Researcher: The target is the UPF0235 protein B7Y25_06790 from Pseudomonadota: MTASFSSLFKKTTKGVTLRLKVSPRSRVSKITAIQDDEAPSTLDLFQEKILKVSLKEPPEKGRANAALLKLLSRTWKIPKTDLHLLTGETSSLKVLLIKGDPEDLQKTLEKWLAETSL

The starting minibinder is: SLRALKRSIIAEMSAPVLAYVRRNGVKSRSTLRAILDEFYNYAARRIDDDEFNAAVRAIVDRKLRATDDSSSSAELDRVVEEFLREVYEAA

The predicted pose of the binder on its target:
């Protein structure tokens, strides 16, 4: 485990956000990596990582997006109704909002980070 | 609402910028440019709103035009604070 909570997740007044890179039509549906964003930074004000996810489902008709939310809901034990795509509905690069109390979500997501082998 | 969420994201991003300014001060116009450019780039990656992102770029450009190489650190600190407020209001 090498990622800190704040490098991947950002607290907001409505919950927690993160960036995702999604690969549809894959052999397996799973979270594959936590990866550094390669964007240049002179002052390094914002450390940022991205969660990479592969999905078996195709992207058409929202099927990959539905599978994404189902996978993340199961992974974090957070209801799908609390998971919202803020950007990137038709793009491989997405921003997800996890709605809820930011402090409770932080505890849940930190536990997941500690237990995951990514 | 979408506006409230964008404002929340901007507020979250403002904290590390203000921490940097408090710890280091803005020592030069080139540091000011770096701060504003990093903020813009990070916001544009998280907020998919072309109109807002263009507004933020315009604010960056205006703040830089309002300063020069003789601007004091205290003046440049205030420019960052003003920038953050204006971006928040533009969301």

Where do they meet?

Modeller: Two binder helices lie against target loops. The first touches Lys10, Thr12 and Thr13; both reach the stretch around the target's Leu43, Leu45 and Phe46. These structures are computed, and every binding outcome is a prediction from them, not a measurement.

Researcher: Taking substitutions in the binder, how does Glu38Leu/Tyr42Arg compare with the starting design, our running best?

Modeller: It is predicted to bind more weakly, with no reliable pose. Glu38 hydrogen-bonds to the target's Ser41 and its backbone from Thr42 to Leu45, which leucine's side chain cannot do. Arginine also removes the ring packed against target Phe46. Either could be responsible.

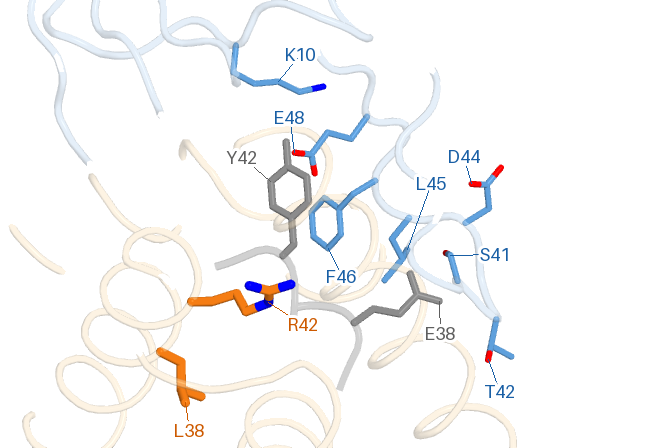
Glu38Leu/Tyr42Arg overlaid on the earlier pose near target Ser41, Leu45 and Phe46, with old side chains gray, new ones orange and target residues blue. These views use one predicted model apiece and draw its polar contacts as dashes; only those that persist from model to model count as bonds in the text.

Researcher: What does Met13Phe/Glu38Phe do to affinity?

Modeller: Lowers it, by prediction, and the placement becomes uncertain. A rigid ring replaces the flexible methionine against target Phe46, while another removes Glu38's hydrogen bonding. Their effects cannot be separated.

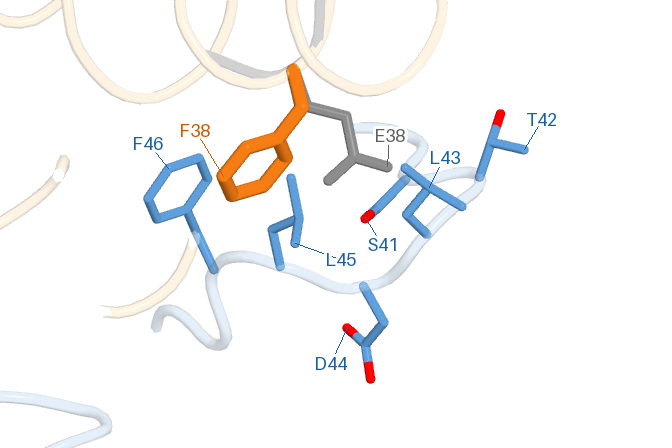
Glu38Phe overlaid on the earlier pose, beside target Ser41 through Phe46.

Researcher: Glu38Gln alone: stronger or weaker?

Modeller: Weaker in the model, without a dependable pose. Glutamine keeps the length but trades the carboxylate for a neutral amide, which may suit this arrangement of the target's backbone less well.

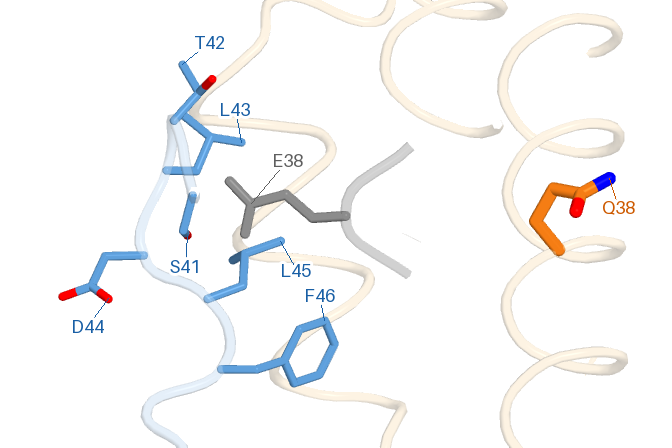
Glu38Gln overlaid on the earlier pose, beside target Ser41 through Phe46.

Researcher: What happens if we go with Glu12Asp/Arg46Glu?

Modeller: Predicted binding weakens, and no clear pose emerges. Arg46 hydrogen-bonds to target Thr17 and forms a salt bridge with Glu48, so reversing its charge could bring repulsion. Aspartate also shortens the side chain resting on target Lys10.

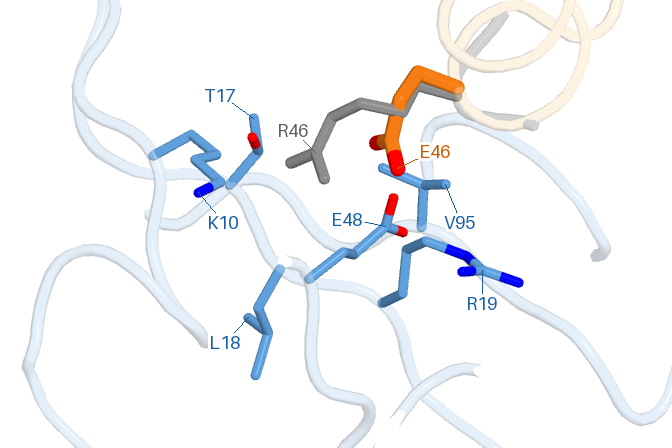
Arg46Glu overlaid on the earlier pose, near target Lys10, Thr17 and Glu48.

Researcher: Does Tyr20Asn/Ile35Phe improve binding?

Modeller: No, it is expected to decline, with the docking unresolved. Tyr20 rests on target Leu45, and Ile35 on Leu43 and Leu45. Making one small and polar and the other bulkier plausibly spoils that hydrophobic fit.

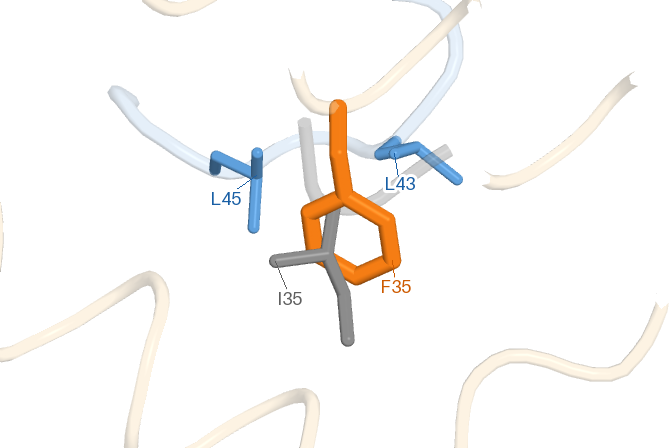
Ile35Phe with target Leu43 and Leu45.

Researcher: How does Glu38Thr bind compared with the running best?

Modeller: More weakly, according to the prediction, which settles on no pose. Threonine can hydrogen-bond, but is probably too short to reach the target backbone as glutamate does.

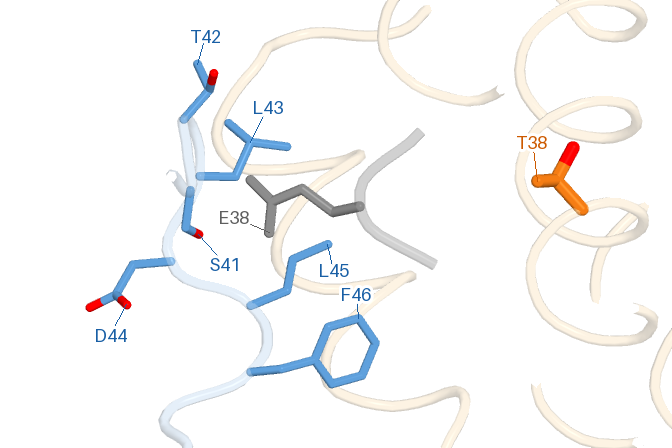
Glu38Thr overlaid on the earlier pose, beside target Ser41 through Phe46.

Researcher: Tell me what Phe39Trp does to affinity.

Modeller: It lowers the computed affinity and leaves the pose in doubt. Phe39 only grazes target Phe46, so its contacts don't explain the loss.

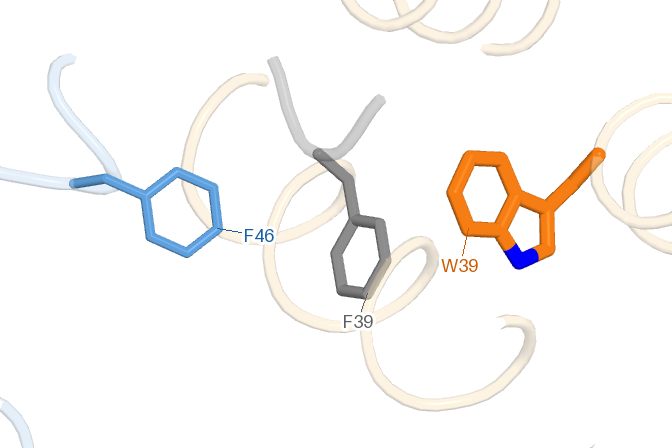
Phe39Trp overlaid on the earlier pose, near target Phe46.

Researcher: Is Tyr20Leu stronger or weaker?

Modeller: Predicted weaker, with no trustworthy placement. Leucine is hydrophobic but shorter than tyrosine and, like asparagine, lacks a ring. Covering target Leu45 may take that extra reach.

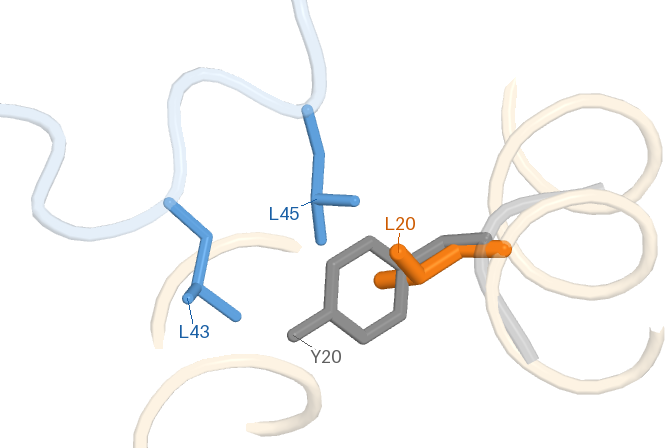
Tyr20Leu overlaid on the earlier pose, near target Leu43 and Leu45.

Researcher: What happens with Asp48Thr?

Modeller: Modelled binding gets weaker, and the pose is indeterminate. Asp48 sits in a binder loop against target Thr87. That contact hardly explains it, though a branched residue might alter the loop's shape.

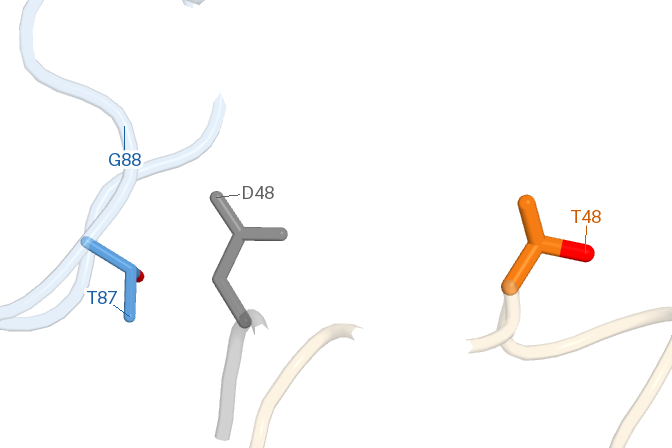
Asp48Thr overlaid on the earlier pose, near target Thr87 and Gly88.

Researcher: Has binding improved with Glu38Gln/Asn41Ala?

Modeller: No, the prediction has it declining, with no firm pose. Asn41, on the second helix, has no lasting target contact, and trimming it does not offset exchanging Glu38's carboxylate for an amide.

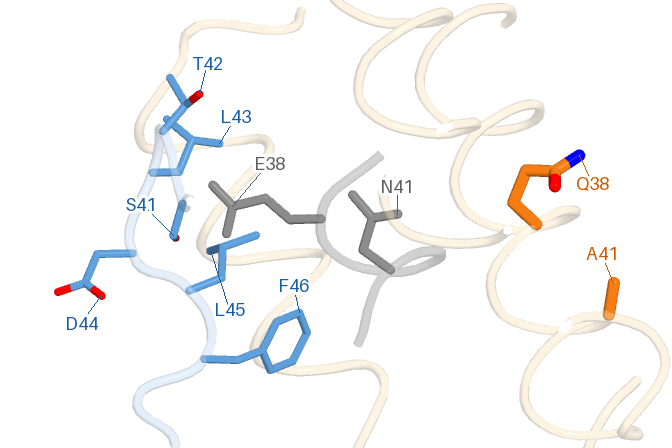
Glu38Gln/Asn41Ala overlaid on the earlier pose, near target Ser41 through Phe46.

Researcher: Describe how Leu5His/Asp48Asn compares.

Modeller: It is expected to bind more weakly, and cannot be placed reliably. Histidine makes the first helix's hydrophobic contact with target Leu86 more polar, while asparagine removes the charge beside Thr87. Either might matter.

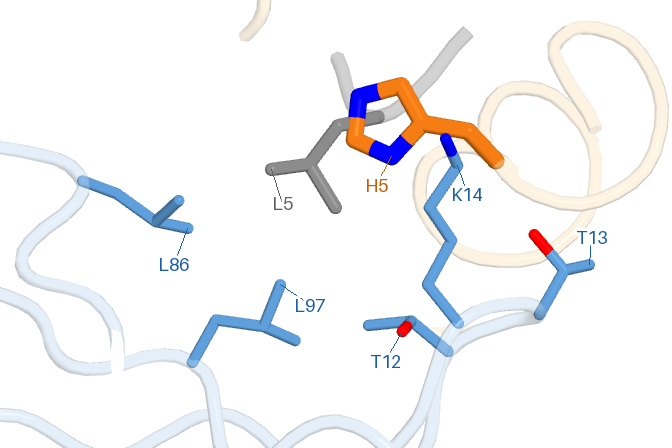
Leu5His overlaid on the earlier pose, near target Thr13 and Leu86.

Researcher: What does Ser8Ile/Asp48Ser do to affinity?

Modeller: Lowers it in the prediction, leaving the geometry uncertain. Ser8 lies against target Thr12 and Thr13 and hydrogen-bonds to the latter's backbone; isoleucine adds bulk and lacks the hydroxyl. Losing Asp48 could also contribute.

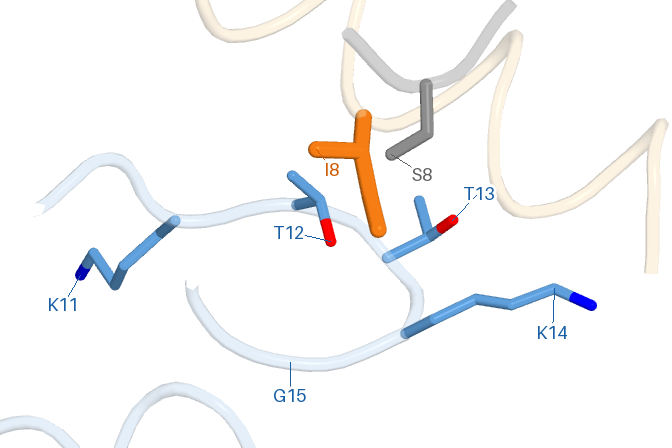
Ser8Ile overlaid on the earlier pose, near target Thr12 and Thr13.

Researcher: Stronger or weaker for Glu12Lys?

Modeller: Weaker, as computed, with no convincing pose. Glu12 lies against target Lys10, with Lys11 nearby, so a positive side chain would probably be repelled.

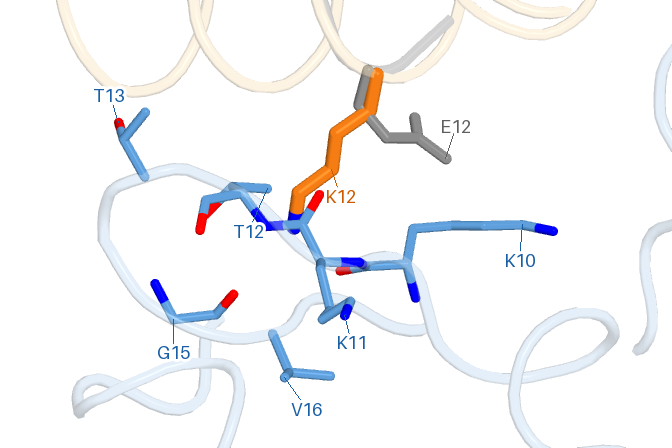
Glu12Lys overlaid on the earlier pose, near target Lys10 and Lys11.

Researcher: What happens if we go with Leu2Phe/Glu38Gln?

Modeller: Predicted binding improves greatly, and this becomes the running best. Leu2 had no stable contact, whereas Phe2 rests on target Thr13. The pose shifts: Leu5 leaves target Leu86 for Thr13, Ile9 meets Thr12, and Glu12 forms a salt bridge with Lys10. Gln38 hydrogen-bonds to the backbone of Leu43 and Leu45, although Ser8 loses its bond to Thr13 and Ala34 its contact with Leu43.

Since Glu38Gln alone was unfavorable, Phe2 makes the difference in this background, perhaps by anchoring a pose that accommodates the amide. Without Leu2Phe alone, we cannot tell whether Gln38 helps.

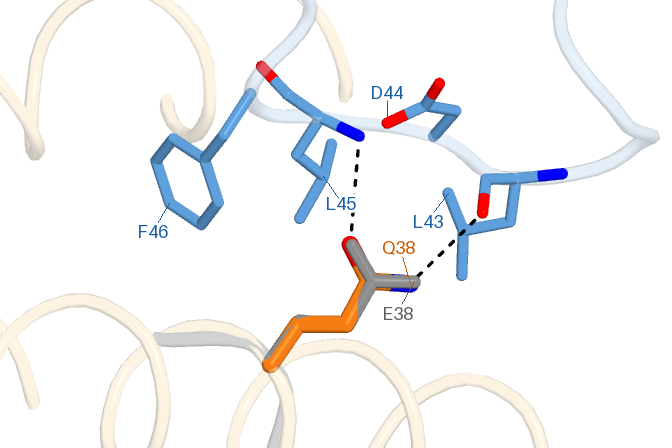
Glu38Gln near target Leu43 through Phe46, with the old binder overlaid on the new pose.

Researcher: Does adding Lys6Tyr/Arg46Gln improve on that?

Modeller: No, predicted binding declines sharply and the pose loses definition. Lys6 only brushes target Thr13, but Arg46 now lies along Lys10 and Thr12 and hydrogen-bonds to Lys11's backbone. Shorter, neutral glutamine may not sustain this, though the tyrosine could share the blame.

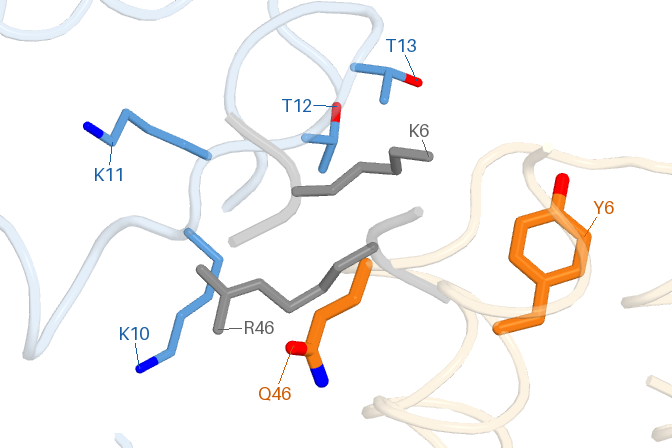
Lys6Tyr/Arg46Gln with target Lys10 through Thr13.

Researcher: How does Tyr42Glu compare with the running best?

Modeller: It is predicted to bind more tightly, and is carried forward. Tyr42 touched target Phe46 and hydrogen-bonded to Glu48. Glu42 keeps the Phe46 contact and forms a salt bridge with Lys10, which Glu12 gives up. Binder Ser8 gains a hydrogen bond to Lys11, and Phe39 settles against Phe46.

There are costs: Arg46 loses its bond to Lys11's backbone and sits near the like-charged Lys10, and Asp48 loses a salt bridge with target Lys14. The new charge pairing plausibly helps outweigh these.

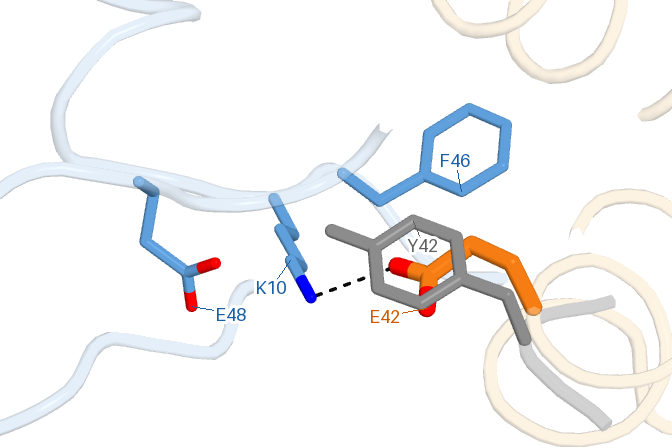
Tyr42Glu with target Lys10, Phe46 and Glu48.

Researcher: What does Ile9Asp do to affinity?

Modeller: Lowers the modelled affinity a great deal, with no credible pose. Ile9 lies against target Lys11, Thr12 and Thr13. Aspartate removes that nonpolar packing and probably buries a charge, a cost the neighboring lysine apparently cannot repay.

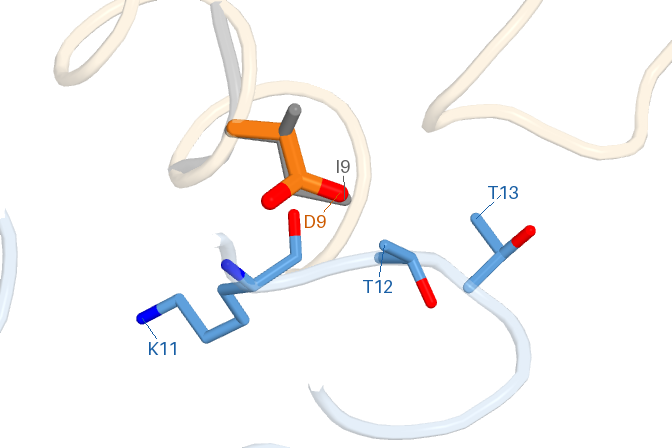
Ile9Asp overlaid on the earlier pose, near target Lys11, Thr12 and Thr13.

Researcher: Is Met13Phe/Ile35Tyr stronger or weaker?

Modeller: Weaker, the model predicts. Phe13 still touches target Phe46, Tyr35 reaches Leu43 as well as Leu45, and binder Val17 picks up Leu45. However, Pro16 loses Phe46 and Tyr20 loses Leu43. The larger rings may displace their neighbors, though neither is tested alone.

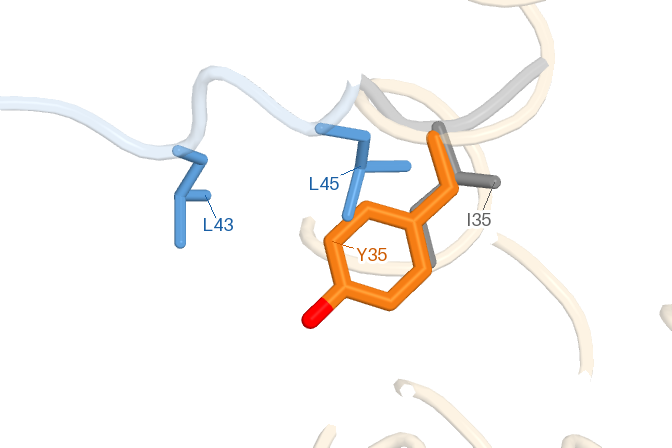
Ile35Tyr with target Leu43 and Leu45.

Researcher: What happens with Glu12Pro/Met13Gln?

Modeller: Computed binding gets weaker. Glu12 had a salt bridge with target Lys11; proline makes no sustained contact and can distort a helix. Gln13 still touches Phe46 but is more polar than methionine. Binder Phe39 loses Phe46, while Ser8 gains a hydrogen bond to target Glu103. Either substitution could account for the decline.

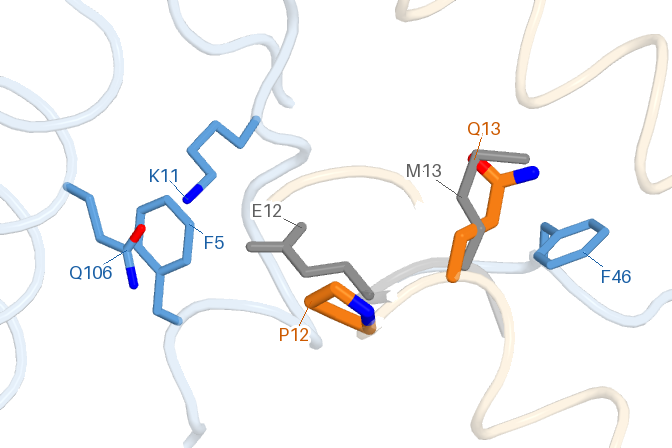
Glu12Pro/Met13Gln with target Phe5, Lys11, Phe46 and Gln106.

Researcher: Which design is best overall?

Modeller: Leu2Phe/Glu38Gln/Tyr42Glu, predicted to bind far better than the start, with a confidently modelled interface: SFRALKRSIIAEMSAPVLAYVRRNGVKSRSTLRAILDQFYNEAARRIDDDEFNAAVRAIVDRKLRATDDSSSSAELDRVVEEFLREVYEAA

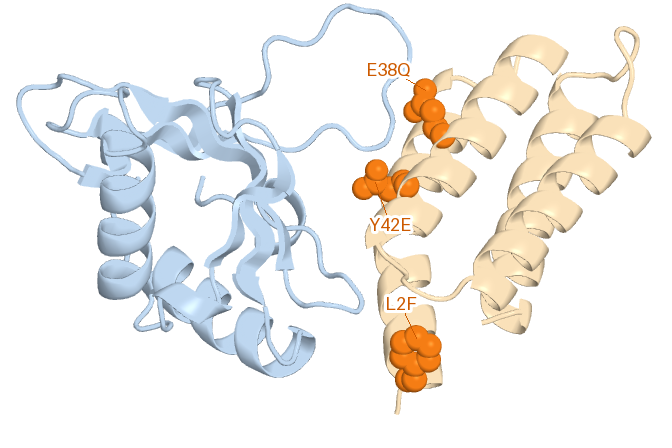
The final complex, target pale blue and binder pale orange, with side chains that differ from the start as orange spheres.

Researcher: What does this target want from a binder?

Modeller: The predictions favor gripping two loops. Against the target's Lys10 to Thr13, they favor an aromatic at binder position 2 and hydrophobic side chains at 5 and 9. Acids at 42 and 12 pair with Lys10 and Lys11, Ser8 adds a hydrogen bond, and the backbone of Arg46 and Asp48 bonds to Thr13.

At the other loop, they favor nonpolar cover: Met13, Pro16, Val17 and Phe39 around target Phe46, and Tyr20 and Ile35 against Leu45. Position 38 appears to need a long polar side chain that reaches the target's backbone, with glutamine favored only alongside Phe2.

They argue against aspartate at 9, lysine at 12, a shorter side chain at 20 or 38, tryptophan at 39 and threonine at 48. Replacing Arg46, putting rings at 13 or 35, and proline at 12 also look unfavorable, though that evidence comes only from paired substitutions.